# Point mutations in a nanobody designed against Immunity protein 35

The target is Immunity protein 35 from Flavobacteriales.

Target sequence: MLTEQQVIEIAEKYVKKRSAKSKYDLVILDNEAIKKPYGIIFFYNTKKYNDTRNDDDNTLLGNAPFLLENKTGNIVVFGTSKSEEYYIQEYEAGRFTNILGLNSSLE

Starting nanobody, numbered sequentially along the chain: QLQLVESGGGLVQAGGSMRLSCAASGTIEDYTTGWHRQAPGKQRELVAKIFVTATYYDDSVKGRFTISRDNTKNTVYLQMNSLKVEDTAVYYCAARDVFLGEEVYWGQGTQVTVSS

Folding the sequences together gives this model.
């Protein structure tokens, strides 16, 4: 089982890798993470938005929140078309299984 | 492209022990790595996997098998103790990049045969 620090470090690496593939400097948003018994749900945006929290700087598209599972280190990518509460409910109900996505390792 | 090569398989009597190794051609730190097995006439099944300190074991091997890895040698290990005839299978090393990969990389497999 991963420690909270390990979960955070893996999540930062994920966002850093996405940043490297984009034209944006992406960071995990301070104080937005949602802690659960099964892992942590992270939100990310541009460093500029994180620093300013100005609505005019919140222009990024496709920056779906993601869960990092503490038992596996799996990354479960949510969506942007619904609320995070919707995706959390689907995950906790066992309906948010991603057979086609990057969410399962060695399945 | 990650290449995986298993070694350490062979014939062993029931109750015996065996250690499998899987050497990777590159850095495995960002990968979930593990072992699957396929017995004759059965589907390939996940035996164990490891990422960082997170481990998983199939219920049939818990307490008998131990997965480990050495990131400096890019090698994954499976220590198999208290072997049963039912553990007879071809064992495959597998790896998937946790962050980027949709592709699972597979080794060629190594035969493990447990005789009574």
């Amino acid at each position: 089982m991963l420690t909270e620090q390990q979960v955070i470090e893996i999540a930062e690496k994920y966002v850093k890798k996405r940043s490297a593939k984009s034209k944006y400097d992406l960071v995990i948003l301070d104080n937005e993470a949602i802690k659960k018994p099964y892992g942590i749900i992270f939100f990310y945006n541009t460093k500029k938005y994180n620093d300013t929290r100005n609505d005019d700087d919140n222009t990024l598209l496709g920056n779906a929140p993601f869960l990092l599972e503490n038992k596996t280190g799996n990354i479960v990518v949510f969506g942007t078309s619904k609320s995070e509460e919707y995706y959390i409910q689907e995950y906790e109900a066992g309906r948010f299984t991603n057979i086609l996505g990057l969410n399962s390792s060695l399945e | 492209q990650l290449q995986l090569v298993e070694s350490g398989g062979g014939l062993v009597q029931a109750g015996g022990s065996m250690r499998l190794s899987c050497a990777a051609s590159g850095t495995i730190e960002d990968y979930t790595t593990g072992w699957h097995r396929q017995a004759p006439g059965k589907q390939r099944e996940l035996v164990a996997k490891i990422f960082v300190t997170a481990t998983y074991y199939d219920d049939s091997v818990k307490g008998r098998f131990t997965i480990s890895r050495d990131n400096t040698k890019n090698t994954v290990y499976l220590q198999m103790n208290s072997l049963k005839v039912e553990d007879t299978a071809v064992y495959y090393c597998a790896a998937r990049d946790v962050f980027l990969g949709e592709e699972v990389y597979w080794g060629q497999g190594t035969q493990v045969t447990v005789s009574s």

All structures and binding effects described here are inferred by computation, not observed in experiments.

## Trial 1: G34A

The first trial makes G34A in the starting design, the initial reference, and predicted binding drops. G34, in CDR1, has no stable contact with the target, and the alanine variant cannot be placed on the target with confidence. The contacts do not explain why a single methyl group is costly.

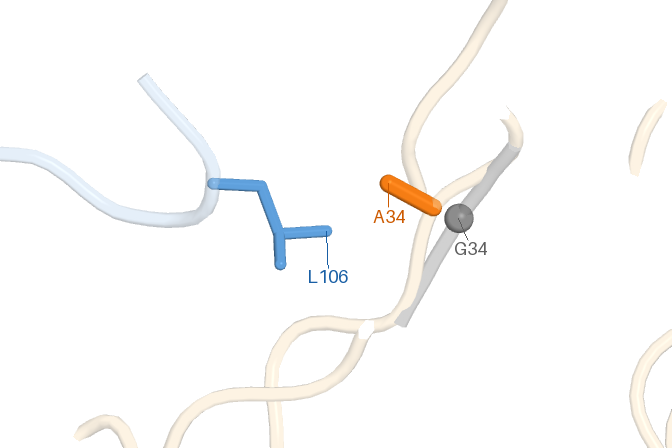
G34A laid onto the reference pose near target L106, with the old side chain in gray, the new one in orange and target residues in blue. Only one of the repeated predictions is pictured each time, with dashes for its possible hydrogen bonds; the discussion ignores those that don't recur across predictions.

## Trial 2: F99W

With F99W, the modelled interaction is severely undermined. In the reference, this CDR3 phenylalanine rests against target I10, K13, Y14, K17 and I75, where lysine methylenes can extend an otherwise hydrophobic surface. Tryptophan yields no reliable binding mode, which suggests that its larger ring system does not fit.

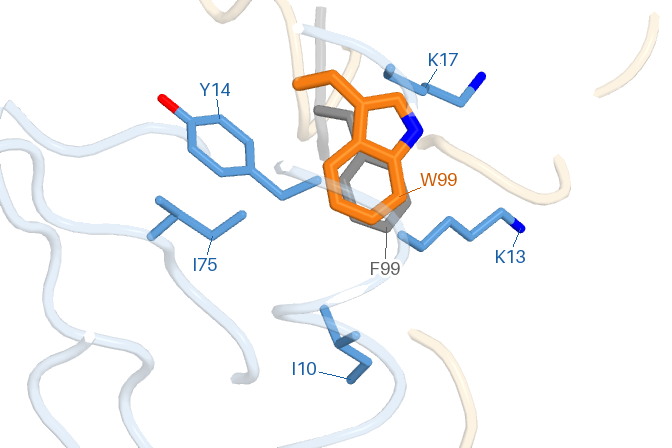
F99W with target I10, K13, Y14, K17 and I75.

## Trial 3: A54Y

Under A54Y, expected affinity goes down sharply. The methyl group of A54, in CDR2, lies against target L2 and T72. With tyrosine, the geometry of the complex becomes uncertain, plausibly because an aromatic ring needs more room than this site offers.

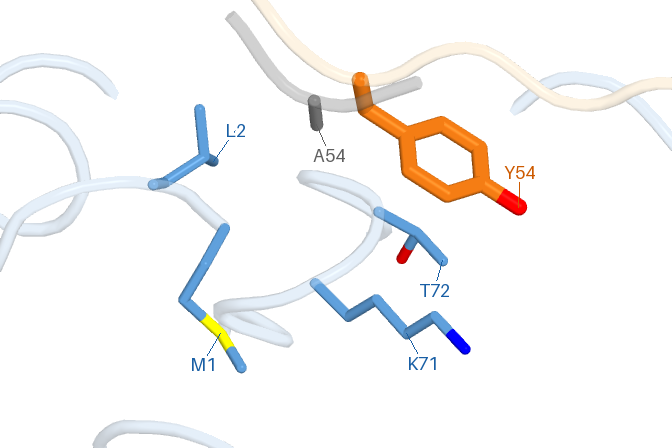
A54Y with target M1, L2, K71 and T72.

## Trial 4: A54I

The computed effect of A54I on binding is negative. Isoleucine could in principle extend alanine's nonpolar contact with target L2 and T72, but no dependable pose emerges. The penalty is smaller than for tyrosine, consistent with a limit on side-chain size.

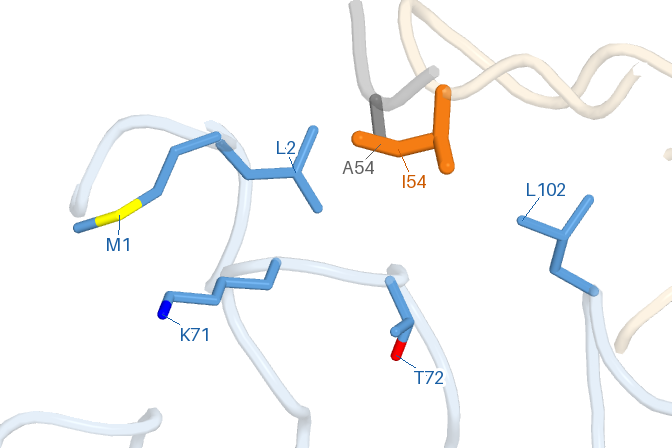
A54I with target M1, L2, K71, T72 and L102.

## Trial 5: T33M

When introduced into CDR1, T33M greatly impairs predicted binding. T33 only grazes target L106, and the methionine variant has no well-defined position on the target. So marginal a contact does not account for the loss, although the short, β-branched threonine may help to shape the loop.

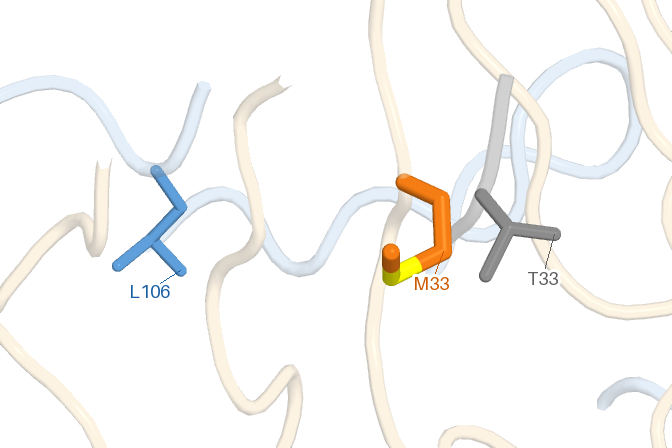
T33M with target L106.

## Trial 6: L100W

This trial tests L100W, and modelled binding falls. Binder L100, in CDR3, brushes target K21 and L102, whereas the tryptophan variant cannot be placed reliably. The indole may crowd the neighbouring binder residue F99, but no contact establishes this.

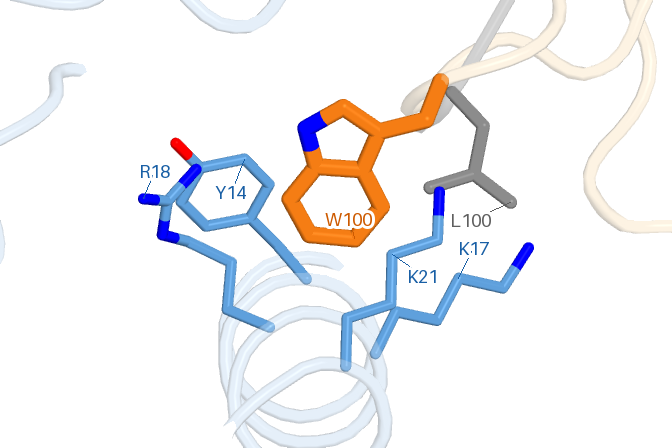
L100W with target Y14, K17, R18 and K21.

## Trial 7: T32I

Owing to T32I, the predicted interaction is weakened. T32, in CDR1, lies against target L106; isoleucine keeps that contact and also reaches target L102. The nanobody shifts, so that its K49 meets target L102 and hydrogen-bonds to that residue's backbone, while its D30 leans on target K17.

In exchange, binder D30 loses its salt bridge to target K13, binder F51 leaves target I10, and binder T53 loses its hydrogen bond to target Q6. The local gain appears not to repay these losses along the target's helix.

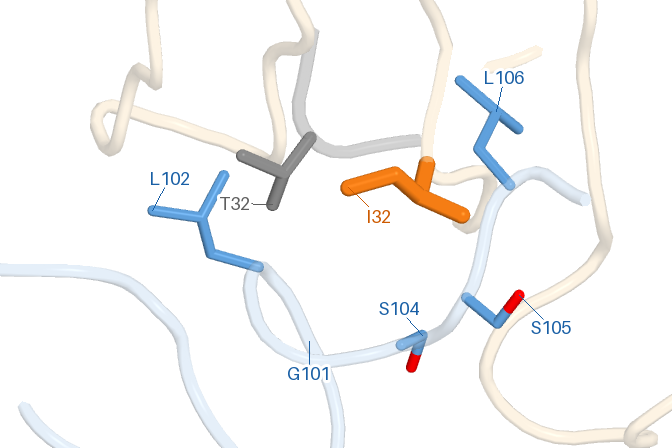
T32I with target G101, L102, S104, S105 and L106.

## Trial 8: D30K

Under D30K, computed affinity goes down steeply. D30, in CDR1, forms salt bridges with target K13 and K17, and the lysine variant has no trustworthy pose. Reversing the charge probably replaces attraction to these lysines with repulsion.

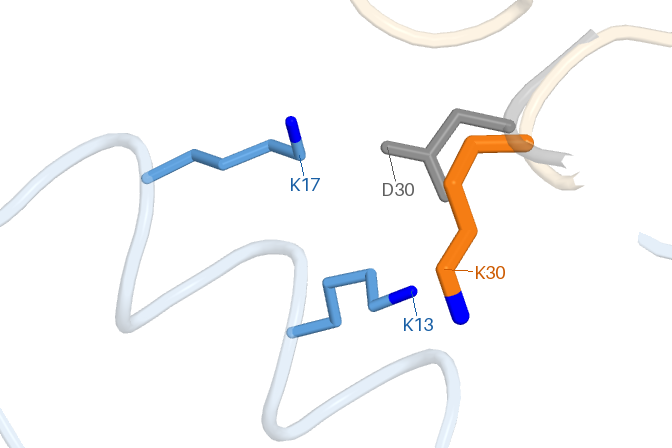
D30K laid onto the reference pose, with target K13 and K17.

## Trial 9: A94V

The predicted effect of A94V is roughly neutral, and the mutation is not kept. At the base of CDR3, alanine scarcely reaches target L106, whereas valine rests against it. The extra nonpolar bulk seems to be accommodated without appreciable benefit.

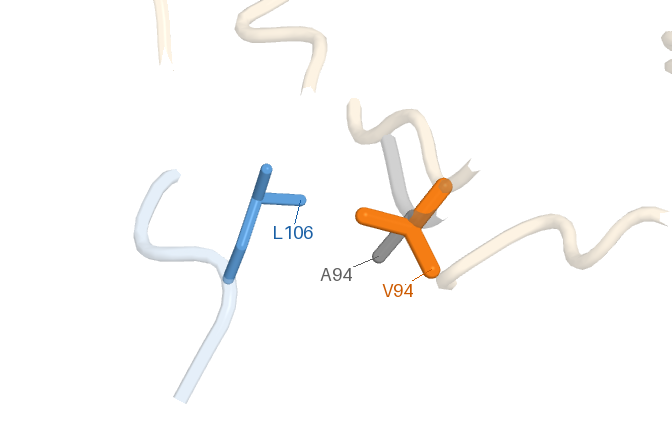
A94V with target L106.

## Trial 10: T53M

Placed in CDR2, T53M impairs modelled binding. Threonine's hydrogen bond to target Q6 disappears, and methionine instead lies across target M1, L2 and T72, with a main-chain hydrogen bond to the backbone of T72.

The nanobody also moves. Its T32 and K49 gain hydrogen bonds to the target backbone at G101 and L102, respectively, and its D30 settles against target K17. Binder D30 loses its salt bridge to target K13, while binder F51 and A54 part from target I10 and L2, respectively. As with T32I, the new arrangement apparently gives up more than it gains.

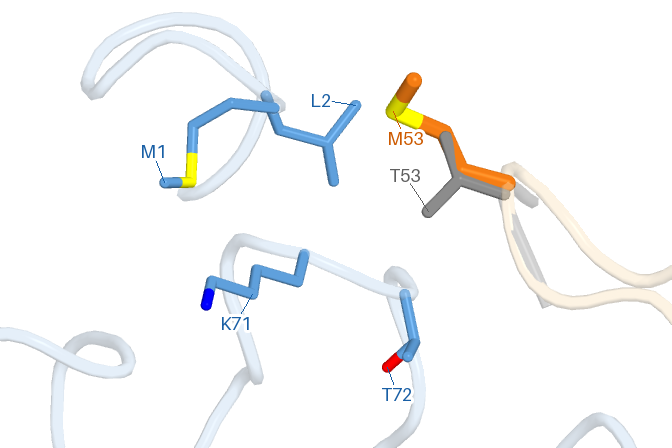
T53M with target M1, L2, K71 and T72, the reference binder laid onto the new pose.

## Trial 11: T53I

When T53I is tried, expected binding holds about steady, so the starting design remains the reference. Isoleucine exchanges the hydrogen bond to target Q6 for packing against target M1, L2, K71 and T72. The pose shifts, with the same gains and losses elsewhere as under T53M, so those changes alone cannot explain methionine's penalty. The more rigid, β-branched isoleucine may compensate for them better.

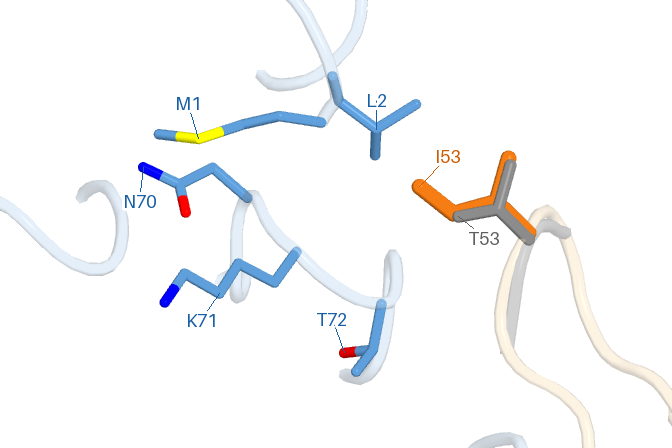
T53I with target M1, L2, N70, K71 and T72, the reference binder laid onto the new pose.

## Trial 12: V98N

Through V98N, the computed interaction is reinforced, and this variant becomes the reference. Valine at this CDR3 position makes a nonpolar contact with target I75; asparagine instead hydrogen-bonds to the backbone of target G73. An amide can satisfy an exposed main-chain group on this strand, which may be worth more than valine's packing.

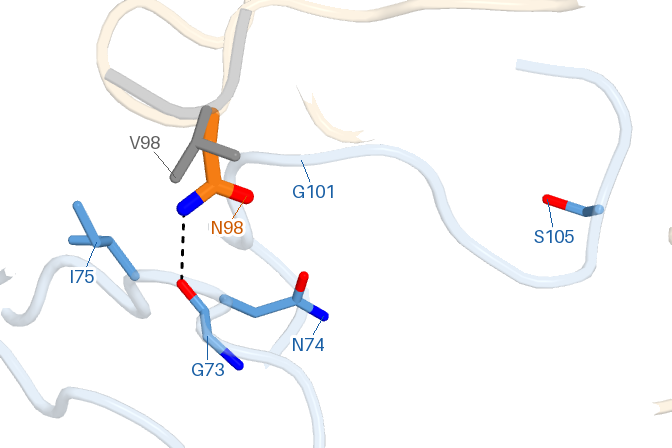
V98N with target G73, N74, I75, G101 and S105.

## Trial 13: T53D

Under T53D, predicted affinity goes up, and the mutation joins V98N in the reference. Aspartate hydrogen-bonds to target Q6, as threonine does, so the contacts alone do not explain the gain. A carboxylate may be a stronger acceptor for the glutamine amide, a role that neither methionine nor isoleucine fills.

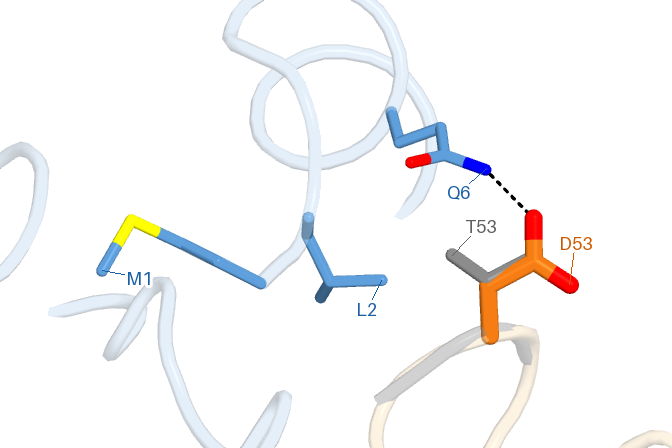
T53D with target M1, L2 and Q6.

## Trial 14: F99D

The modelled effect of F99D on binding is strongly negative. The mutation removes the ring that covers target I10, K13, Y14, K17 and I75, leaving no credible pose. Although the lysines might seem to invite an acid, this site probably needs nonpolar surface and penalises a partly buried charge.

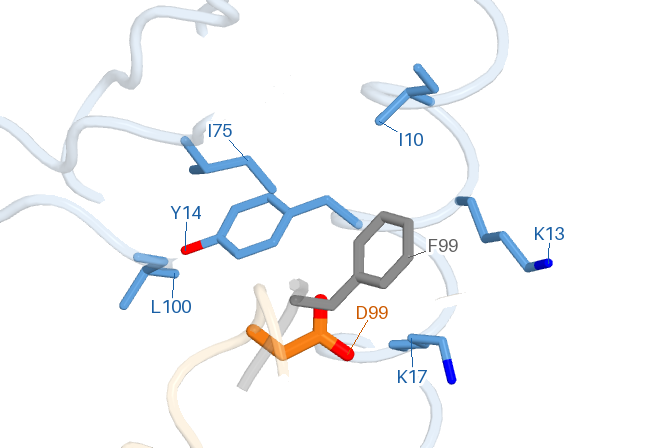
F99D laid onto the reference pose, with target I10, K13, Y14, K17 and I75.

## Trial 15: Y56N

Introduced into the reference, Y56N improves expected binding and is carried forward with V98N and T53D. Y56, in CDR2, has no persistent partner on the target, whereas asparagine hydrogen-bonds to the backbone of target K71. The shorter side chain seems to put a polar group at a suitable distance from the main chain, much as binder N98 does near target G73.

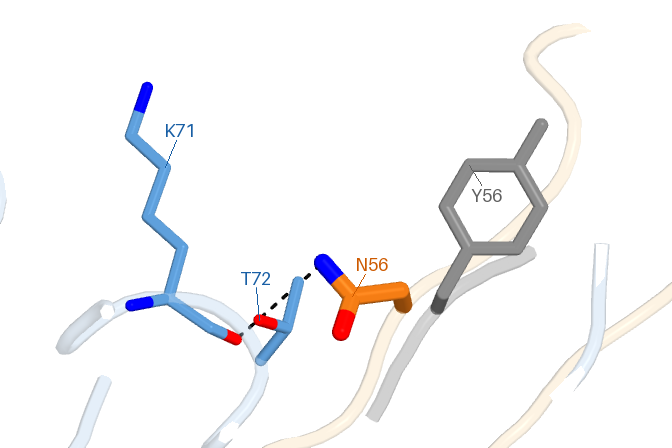
Y56N with target K71 and T72.

## Trial 16: F99W

F99W is tried again, now alongside T53D, Y56N and V98N, and predicted binding drops sharply, leaving the reference unchanged. Phenylalanine still sits against target I10, K13, Y14, K17 and I75, and tryptophan again leaves the pose unresolved. The same outcome in both backgrounds points to a local constraint on shape.

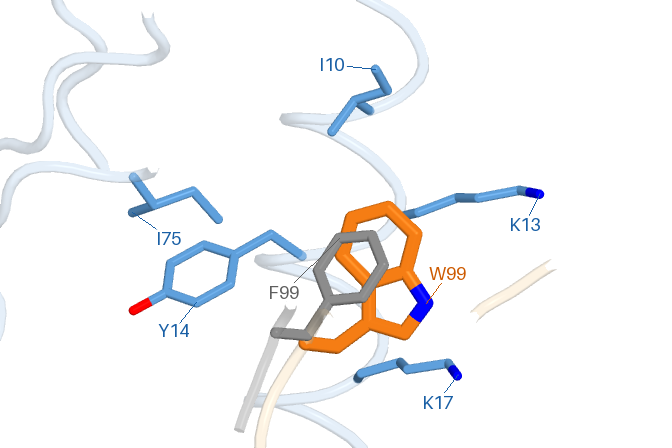
F99W with target I10, K13, Y14, K17 and I75.

## The design carrying T53D, Y56N and V98N

The best design combines T53D, Y56N and V98N. It is predicted to bind far better than the starting nanobody, and its interface is modelled with confidence.

Final sequence: QLQLVESGGGLVQAGGSMRLSCAASGTIEDYTTGWHRQAPGKQRELVAKIFVDATNYDDSVKGRFTISRDNTKNTVYLQMNSLKVEDTAVYYCAARDNFLGEEVYWGQGTQVTVSS

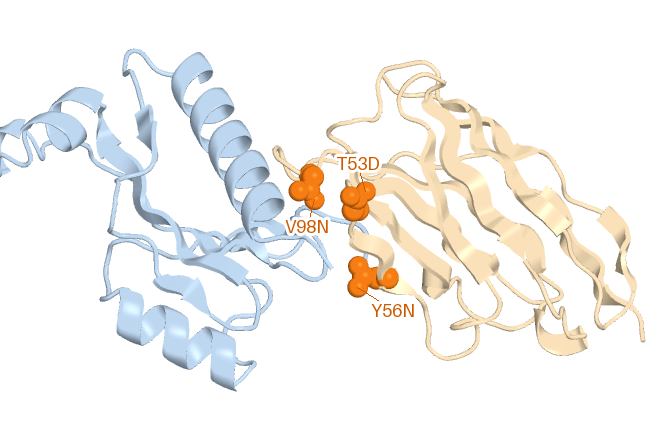
The final complex, with the target in pale blue, the binder in pale orange and the side chains changed by T53D, Y56N and V98N as orange spheres.

## What the target asks of a binder

Against the target's helical surface, the predictions favor phenylalanine at binder position 99, aspartate at 30 to pair with target K13 and K17, and aspartate at 53 to hydrogen-bond with target Q6. Binder F51, V52 and A54 supply nonpolar contact across target L2, I10, T72 and G73, and binder V104 meets target L106; of these, only position 54 is tested, and it prefers a small side chain. Asparagines at binder positions 56 and 98 are favored, apparently because they engage the target backbone at K71 and G73.

The predictions disfavor lysine at binder position 30, tryptophan or aspartate at 99, methionine at 53, and the larger residues tried at 32, 33, 34, 54 and 100. Added hydrophobic bulk is at best neutral in these trials, and every predicted gain comes from a short polar side chain that forms a hydrogen bond with the target.